# Nanobody substitutions against a dynein light chain

The surface this nanobody covers on the target, a dynein light chain from Petrosaviidae, spans two helices, parts of two strands and the loops around them. It mixes aromatic and methionine side chains with charged ones. All structures and outcomes here come from calculation, and none has been measured.

Target sequence: MGTKGSQRLAVDGQRRRRSVSGTTIGAKQAAALLHVKVIAAEMAEFMQVHAFRSARRACAQQGDRFSTKQVASEIKKEFDKTYGPTWHCIVGTSFGSFVTHSRGCFLYFTMDNILIMLFMTRSHELLTS

Starting nanobody: QVQLQESGGGLVQAGGSLRLSCAASGSTFRIFPAGWYRQAPGKQRELVAVITPGSTDYADSVKGRFTISRDNAKNTVYLQMDSLRPEDTAVYYCNALNRRDIGKQYWGQGTQVTVSS

Here is the predicted structure of the unmutated complex.
Amino acid sequence: MGTKGSQRLAVDGQRRRRSVSGTTIGAKQAAALLHVKVIAAEMAEFMQVHAFRSARRACAQQGDRFSTKQVASEIKKEFDKTYGPTWHCIVGTSFGSFVTHSRGCFLYFTMDNILIMLFMTRSHELLTS
Amino acid sequence: QVQLQESGGGLVQAGGSLRLSCAASGSTFRIFPAGWYRQAPGKQRELVAVITPGSTDYADSVKGRFTISRDNAKNTVYLQMDSLRPEDTAVYYCNALNRRDIGKQYWGQGTQVTVSS
Repeated sequence: MGTKGSQRLAVDGQRRRRSVSGTTIGAKQAAALLHVKVIAAEMAEFMQVHAFRSARRACAQQGDRFSTKQVASEIKKEFDKTYGPTWHCIVGTSFGSFVTHSRGCFLYFTMDNILIMLFMTRSHELLTS
Repeated sequence: QVQLQESGGGLVQAGGSLRLSCAASGSTFRIFPAGWYRQAPGKQRELVAVITPGSTDYADSVKGRFTISRDNAKNTVYLQMDSLRPEDTAVYYCNALNRRDIGKQYWGQGTQVTVSS
């Protein structure tokens, strides 16, 4: 099974002269490689890349019945583990939303025609005493 | 309050090696995740290497020559640069999140790397 570089171009013909250049691991490049379209982002570049890879992995783990709930759960769990609570993830093909999120902790993107919204809220412990 | 400090830059001959370090001041700052960027005169800043949980990644121009790593005990991120070339000449910047405020990014002041042919 070949990779999906798809056509990577790369191989065409016999002559490829390609130049090496710039950044290929930034959020724009990662989104292109992982077939992600960013709708809105307020998030550090490498956190966005982490989210795209987590989403691709979570989607790849789906079996014969695709579960948006499972995908959302896996992404949220990964982000809680890495960055601390409390992350929320919504995955679907069509939804309205209106959320409040912590500064710098919001990402909304598509992957394979599903919408993924990932954001954090900081829980303020309720005073009990 | 949080400051990132790069070190380890300098002048080196082509084919040589350098190791850059990025450390945070402050006992509560924990570098995670982090990346290295570089900017040559007259060019746009470019991402060179990134370390995230369970993963590292590199710009194609440095893959196989540079290695990013982290020492959690020292709260320090490193960039090992081997087989240096004149085109690697640039100011190198560390970029990291603070675990206590992961929505905010921090940048060091940069360290110069000059590779002579």

Numbering is sequential along each chain, with no antibody scheme. Substitutions are always in the binder, and each design is compared with the parent, the best design so far.

At the start, binder Pro33, Val50 and Leu97 surround target Phe46, while binder Ile102 in CDR3 lies against target Tyr83, Trp87, Cys105 and Met120. Binder Asp57 and Asp101 form salt bridges with target Arg53 and Arg103, respectively, and framework Tyr37 hydrogen-bonds to target Glu45.

## Design 1: P53L + D101E

Predicted affinity falls sharply with P53L + D101E. In the parent, binder Pro53 in CDR2 rests on target Thr82, and binder Asp101 pairs with target Arg103. Leucine frees the backbone but adds bulk, while glutamate keeps the charge on a longer arm. The model cannot place this variant reliably, so neither change can be singled out.

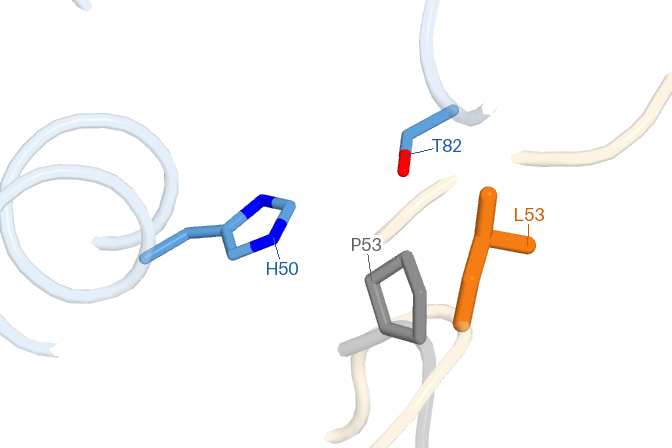
P53L laid onto the parent's pose near target His50 and Thr82, with the old side chain gray, the new one orange and target residues blue. Here and below, any dashes link polar atoms that lie close in one sampled model; the text follows the consensus of the predictions, so the two can differ.

## Design 2: G35H + Y58T + A96Y + L97D

This set is strongly disfavored by the calculation, and its pose is uncertain. Binder Leu97 in CDR3 normally covers target Phe46 and Met47, where burying an aspartate would probably be costly. Binder Gly35 and Ala96 only graze Phe46, and larger replacements may crowd it. Binder Tyr58 has no lasting contact to lose.

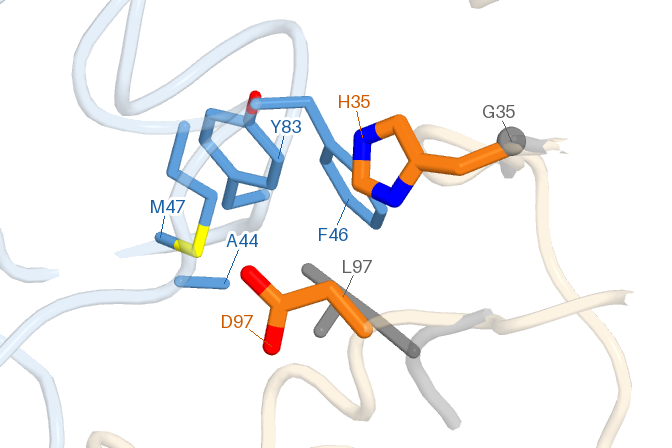
L97D and G35H laid onto the parent's pose beside target Ala44, Phe46, Met47 and Tyr83.

## Design 3: P33A + P53G + L97H + I102P

Together these substitutions are predicted to be harmful. Binder Ala33 and His97 both keep target Phe46 but lose target Tyr83 and Met47, respectively. Binder Gly53 leaves target Thr82, and binder Pro102 retains only target Tyr83 and Met120. Binder Phe32 newly meets Tyr83. Thinner nonpolar packing may explain the result, though the four effects are entangled.

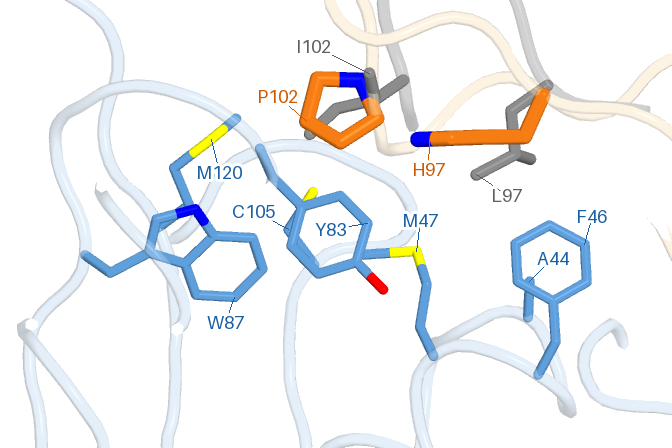
I102P and L97H with target Ala44, Phe46, Met47, Tyr83, Trp87, Cys105 and Met120.

## Design 4: F32L + G35Y + D57A + I102V

The calculation disfavors this combination and settles on no clear pose. Alanine at binder position 57 in CDR2 cannot keep the salt bridge to target Arg53, and valine at 102 offers less nonpolar surface than isoleucine. Tyrosine at 35 adds bulk near target Phe46, while the replaced binder Phe32 has no stable contact in the parent.

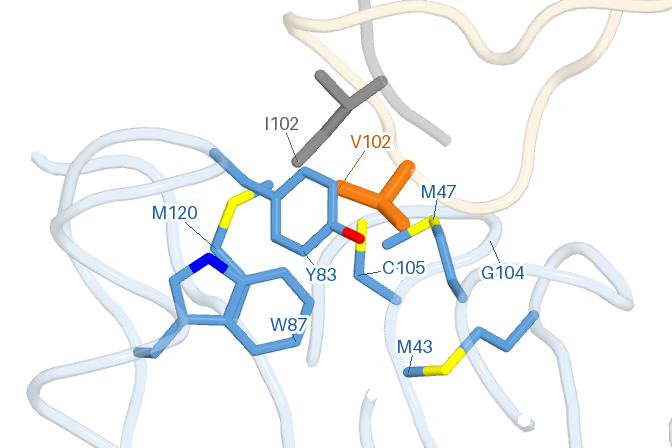
I102V laid onto the parent's pose among target Met43, Met47, Tyr83, Trp87, Cys105 and Met120.

## Design 5: F32Q + S55Q + N95Y + R100W

A large drop in predicted affinity follows these four substitutions. In the parent, binder Ser55 only brushes target Arg53, binder Asn95 only brushes target Phe46, and binder Phe32 and Arg100 make no consistent contact. With no dependable pose for the variant, contacts do not explain the loss.

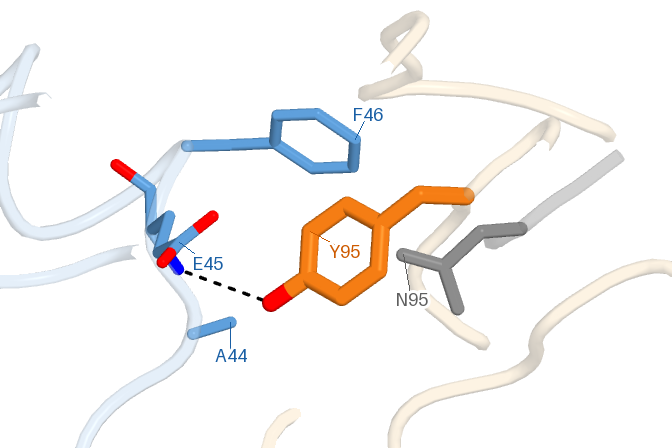
N95Y near target Ala44, Glu45 and Phe46.

## Design 6: P53R

On its own, P53R is predicted to be harmful. Binder Pro53 sits against target Thr82, whereas the arginine merely skims target Lys81, Thr82 and Gly84, and the pose moves. A long, positive side chain may fit poorly at this helix end, close to a lysine. The starting design remains the parent.

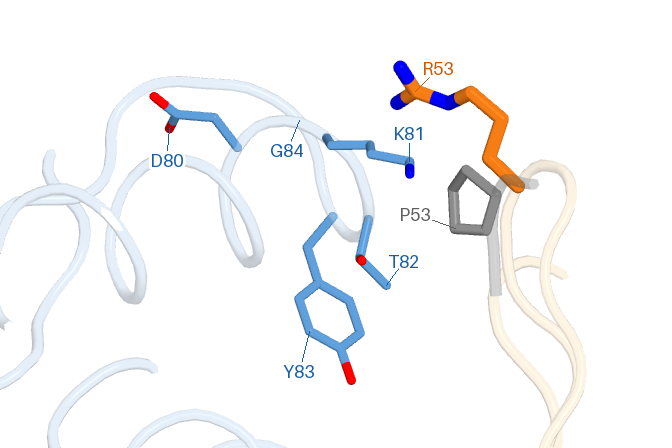
P53R, with the old binder laid onto the new pose, beside target Asp80 through Gly84.

## Design 7: P33A + I102P

This pair is favored by the calculation and becomes the parent. Binder Ala33 in CDR1 keeps target Phe46 but releases Tyr83, and binder Pro102 holds only target Met120. The nanobody resettles: its Phe32 meets target Tyr83, its Thr52 meets Phe46 and its Asp60 meets Gly22, while its Pro53 leaves Thr82.

The benefit may come from this new seating or from proline stiffening CDR3. Design 3 contains the same pair, so P53G, L97H or both appear to be the burden there.

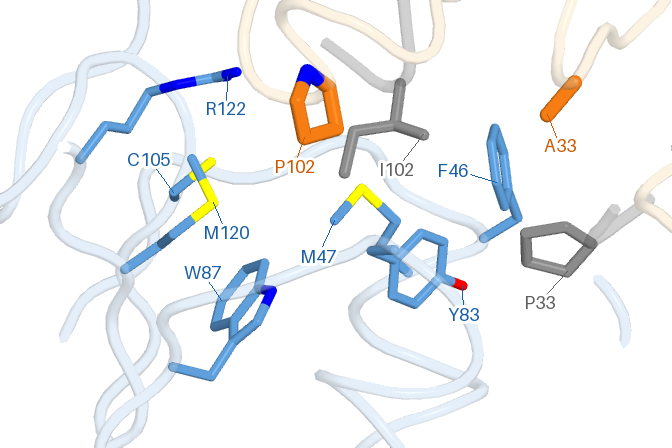
I102P and P33A with target Phe46, Met47, Tyr83, Trp87, Cys105, Met120 and Arg122.

## Design 8: P53G + G54E + S55T + L97I

Predicted affinity is essentially unchanged by these substitutions. Binder positions 53 to 55 stay clear of the target before and after. Binder Ile97 keeps target Phe46 and trades Met47 for Tyr83, while binder Pro102 picks up Met47. Binder Val50, Thr52 and Asp60 lose contacts, so gains and losses may cancel. Design 7 stays the parent.

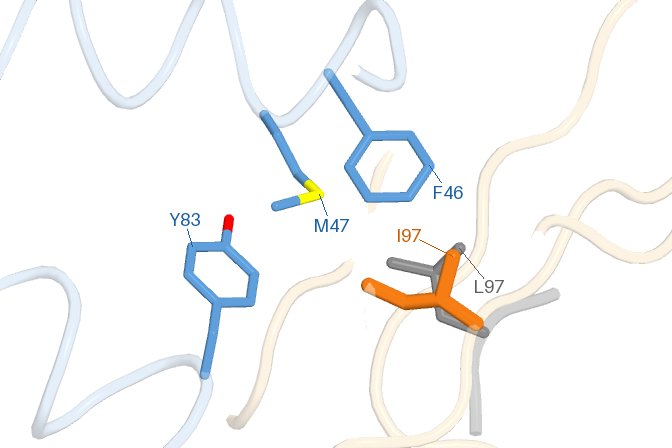
L97I beside target Phe46, Met47 and Tyr83.

## Design 9: P102W

P102W lowers predicted affinity. Binder Trp102 reaches target Met47, Tyr83 and Cys105 as well as the Met120 that proline touches, but the pose shifts. Binder Leu47 and Val50 leave target Ile25 and binder Thr52 leaves Phe46, although new packing appears on target Ala44, Glu45 and Phe46. The large ring seems to gain local contact at the expense of the overall fit.

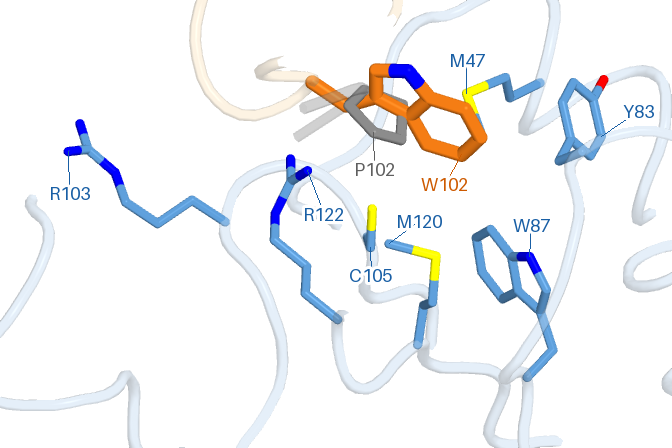
P102W among target Met47, Tyr83, Trp87, Arg103, Cys105, Met120 and Arg122.

## Design 10: P102S

The calculation strongly disfavors P102S, and no trustworthy pose emerges. Serine replaces the nonpolar ring lying on target Met120 with a small polar group and loosens the backbone. Taken with the tryptophan result, this suggests that binder position 102 suits a compact, nonpolar residue.

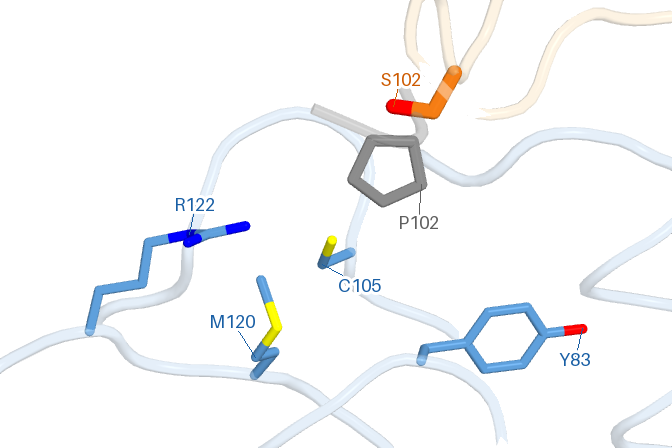
P102S near target Tyr83, Cys105, Met120 and Arg122.

## Design 11: T52S + K104G

These two substitutions are predicted to be very harmful. In the parent, binder Thr52 in CDR2 touches target Phe46, and binder Lys104 in CDR3 lies along target Arg103. Serine removes a methyl group and glycine a whole side chain, so both contacts could suffer. The pose is too uncertain to confirm either loss.

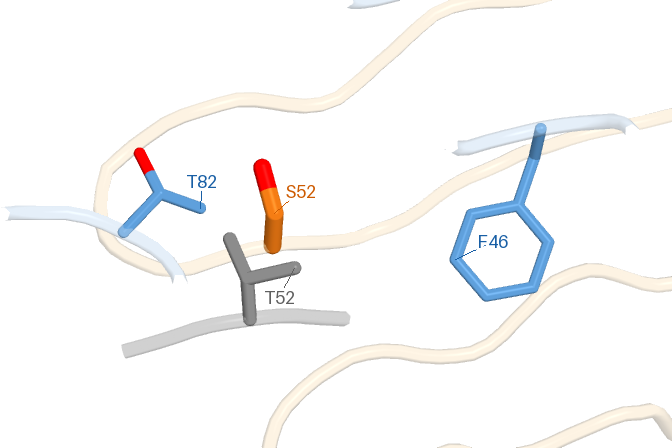
T52S near target Phe46 and Thr82.

## Design 12: T28N + T52I + L97I + N98S

Predicted affinity rises with this set, which is carried forward. Binder Ile97 again exchanges target Met47 for Tyr83 while keeping Phe46. Binder Ile52 gives up threonine's contact with Phe46 and only grazes target His50, Thr82 and Tyr83. Positions 28 and 98 stay off the target.

In the framework, binder Leu47 gains Phe46, and binder Tyr37 packs against target Glu45 instead of hydrogen-bonding to it. Binder Val50 loses target Ile25. The isoleucines plausibly suit this aromatic surface, but neither is tested alone.

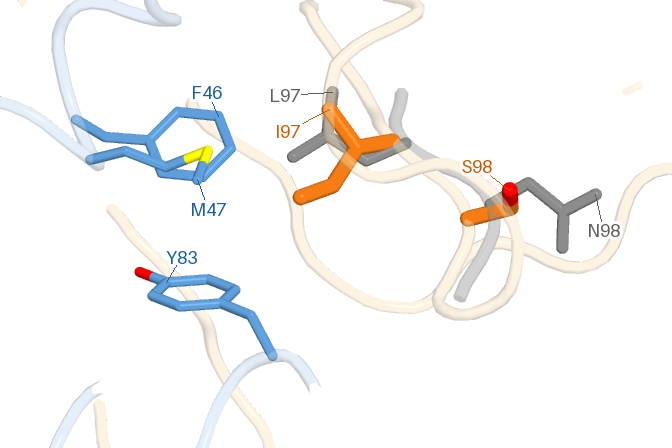
L97I and N98S with target Phe46, Met47 and Tyr83.

## Design 13: P53G

P53G alone is predicted to be helpful, giving a new parent. Neither proline nor glycine here contacts the target consistently. Next door, however, binder Ile52 now settles on target Phe46 and Tyr83. Binder Tyr37 regains its hydrogen bond to target Glu45, while binder Leu47 leaves Phe46.

Glycine probably lets CDR2 bend enough to seat the isoleucine. That would fit designs 3 and 8, which carry P53G beside Thr52 and show no net gain.

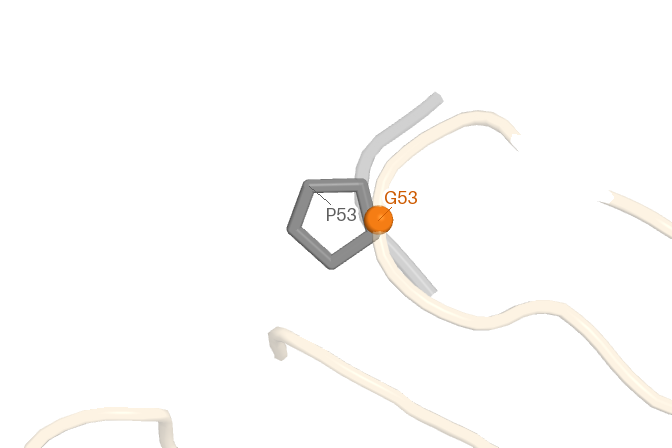
P53G, with no target residue close enough to be drawn.

## Design 14: I97L + D101I

This pair is disfavored by the calculation. Binder Ile97 now spans target Phe46, Met47 and Tyr83, and leucine loses Tyr83. Binder Asp101 bridges target Arg103 and Arg122, whereas isoleucine there has no stable partner. Both the lost packing and the lost charge pairing could contribute.

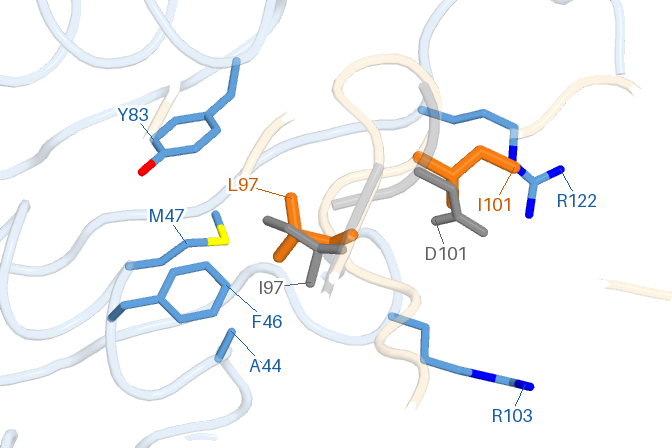
I97L and D101I with target Ala44, Phe46, Met47, Tyr83, Arg103 and Arg122.

## Design 15: I97F + R99Q

Predicted affinity falls steeply with I97F + R99Q, and the pose becomes unreliable. In the parent, binder Arg99 in CDR3 lies on target Tyr83 and hydrogen-bonds to the backbone of target Lys81 and Thr82. The shorter, neutral glutamine may not reach that helix end, and phenylalanine may overfill the space binder Ile97 occupies.

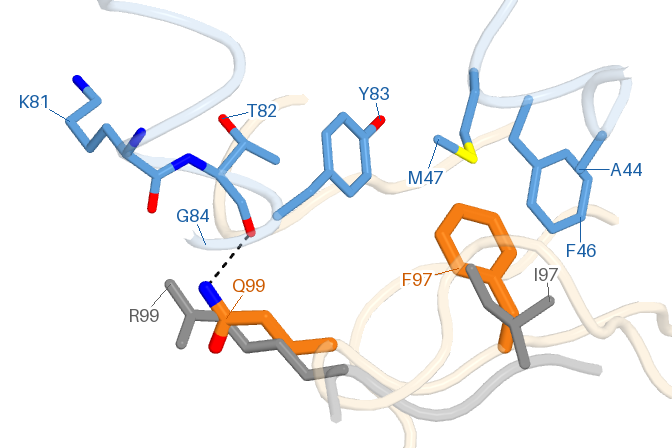
R99Q and I97F near target Ala44, Phe46, Met47 and Lys81 through Gly84.

## Design 16: N28G + F32G + G54D + K104N

The calculation weighs heavily against this set. Glycine at binder position 32 removes the ring covering target Thr82 and Tyr83, while positions 28 and 54 remain out of contact. Binder Asn104 hydrogen-bonds to target Arg103, relieving a close pairing of positive charges. Binder Ile52 also gains target His50, and binder Pro102 gains Cys105. The missing ring is a plausible cause, though it is not isolated.

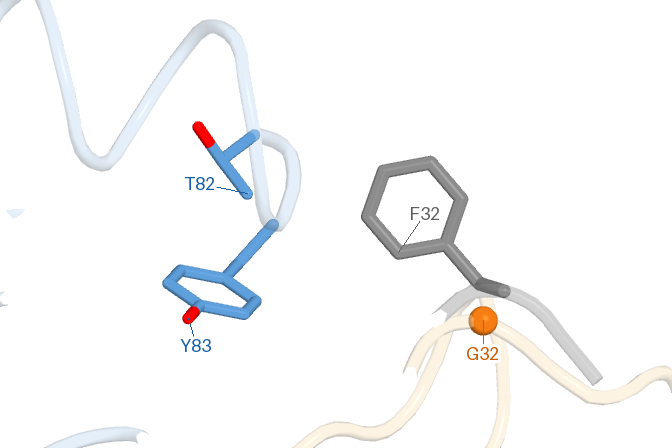
F32G beside target Thr82 and Tyr83.

## Design 17: F32L + G35F + R99F + P102T

This combination is predicted to be severely harmful and yields no convincing pose. Binder Phe32, Arg99 and Pro102 all touch target Tyr83 in the parent, and all are replaced at once. Phenylalanine cannot make arginine's side-chain hydrogen bonds, and threonine brings a hydroxyl toward target Met47 and Met120. A ring at binder position 35 may also crowd target Phe46.

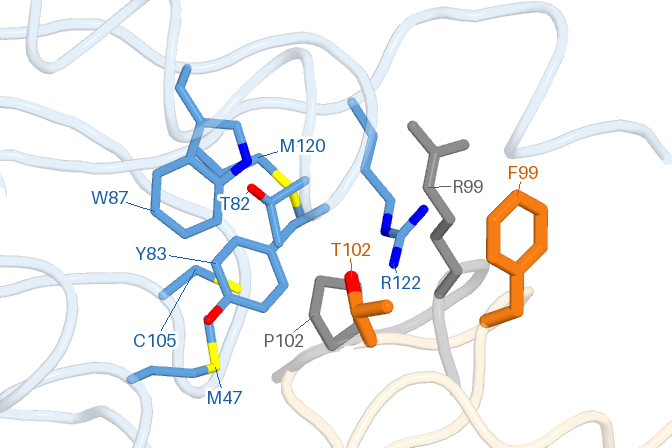
P102T and R99F laid onto the parent's pose near target Met47, Thr82, Tyr83, Trp87, Cys105, Met120 and Arg122.

## Design 18: P102A + G103S

Predicted affinity drops markedly with P102A + G103S. Binder Ala102 only skims target Met47, Tyr83 and Met120, which proline covers, and binder Ser103 makes only glancing contacts, like the glycine before it. Binder Gln105 gains a hydrogen bond to the backbone of target Gly104. However, binder Phe32 leaves Tyr83, and binder Tyr37 and Arg99 lose their hydrogen bonds to target Glu45 and Lys81. A reshaped CDR3 may disturb the wider interface.

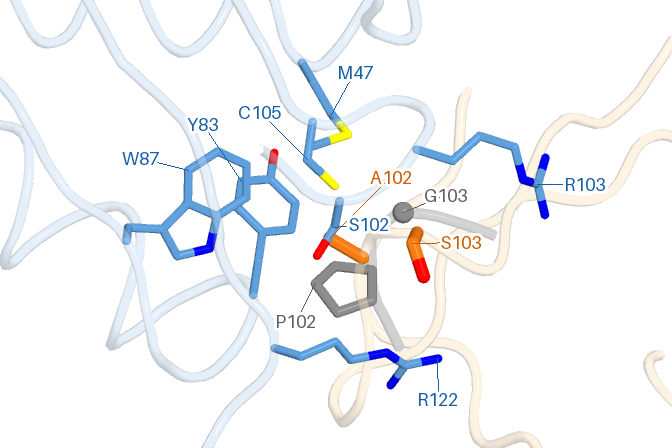
P102A and G103S with target Met47, Tyr83, Trp87, Ser102, Arg103, Cys105 and Arg122.

## The final design

Design 13 is the best overall, carrying T28N + P33A + T52I + P53G + L97I + N98S + I102P. The calculation favors it far above the start and models its interface with confidence.

Final nanobody: QVQLQESGGGLVQAGGSLRLSCAASGSNFRIFAAGWYRQAPGKQRELVAVIIGGSTDYADSVKGRFTISRDNAKNTVYLQMDSLRPEDTAVYYCNAISRRDPGKQYWGQGTQVTVSS

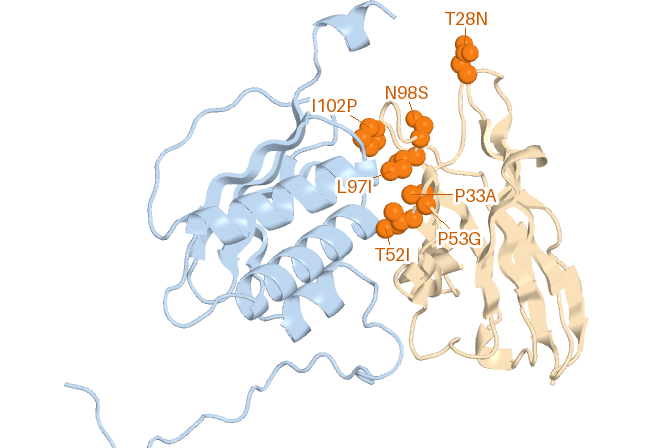
The whole final complex, with the target pale blue, the binder pale orange and side chains that differ from the start as orange spheres.

## What this target wants from a binder

The predictions favor close nonpolar packing on target Phe46, Met47, Tyr83 and Met120. Binder Ala33, Val50, Ile52 and Ile97 cover Phe46, and the two isoleucines join aromatic Phe32 on Tyr83. Compact proline is preferred at binder position 102, against Met47, Tyr83 and Met120. Glycine at 53 is favored beside Ile52, apparently for its flexibility.

Around that core, the favored design keeps acidic binder Asp57 opposite target Arg53, and Asp101 opposite target Arg103 and Arg122. Binder Arg99 donates hydrogen bonds to the backbone of target Lys81 and Thr82, and binder Tyr37 bonds to target Glu45.

The clearest substitutions to avoid, each disfavored alone, are tryptophan or serine at binder position 102 and arginine at 53. Combined substitutions give weaker evidence against bulk at 35, charged or aromatic residues at 97, and the removal of Phe32, Arg99 or either salt-bridging aspartate.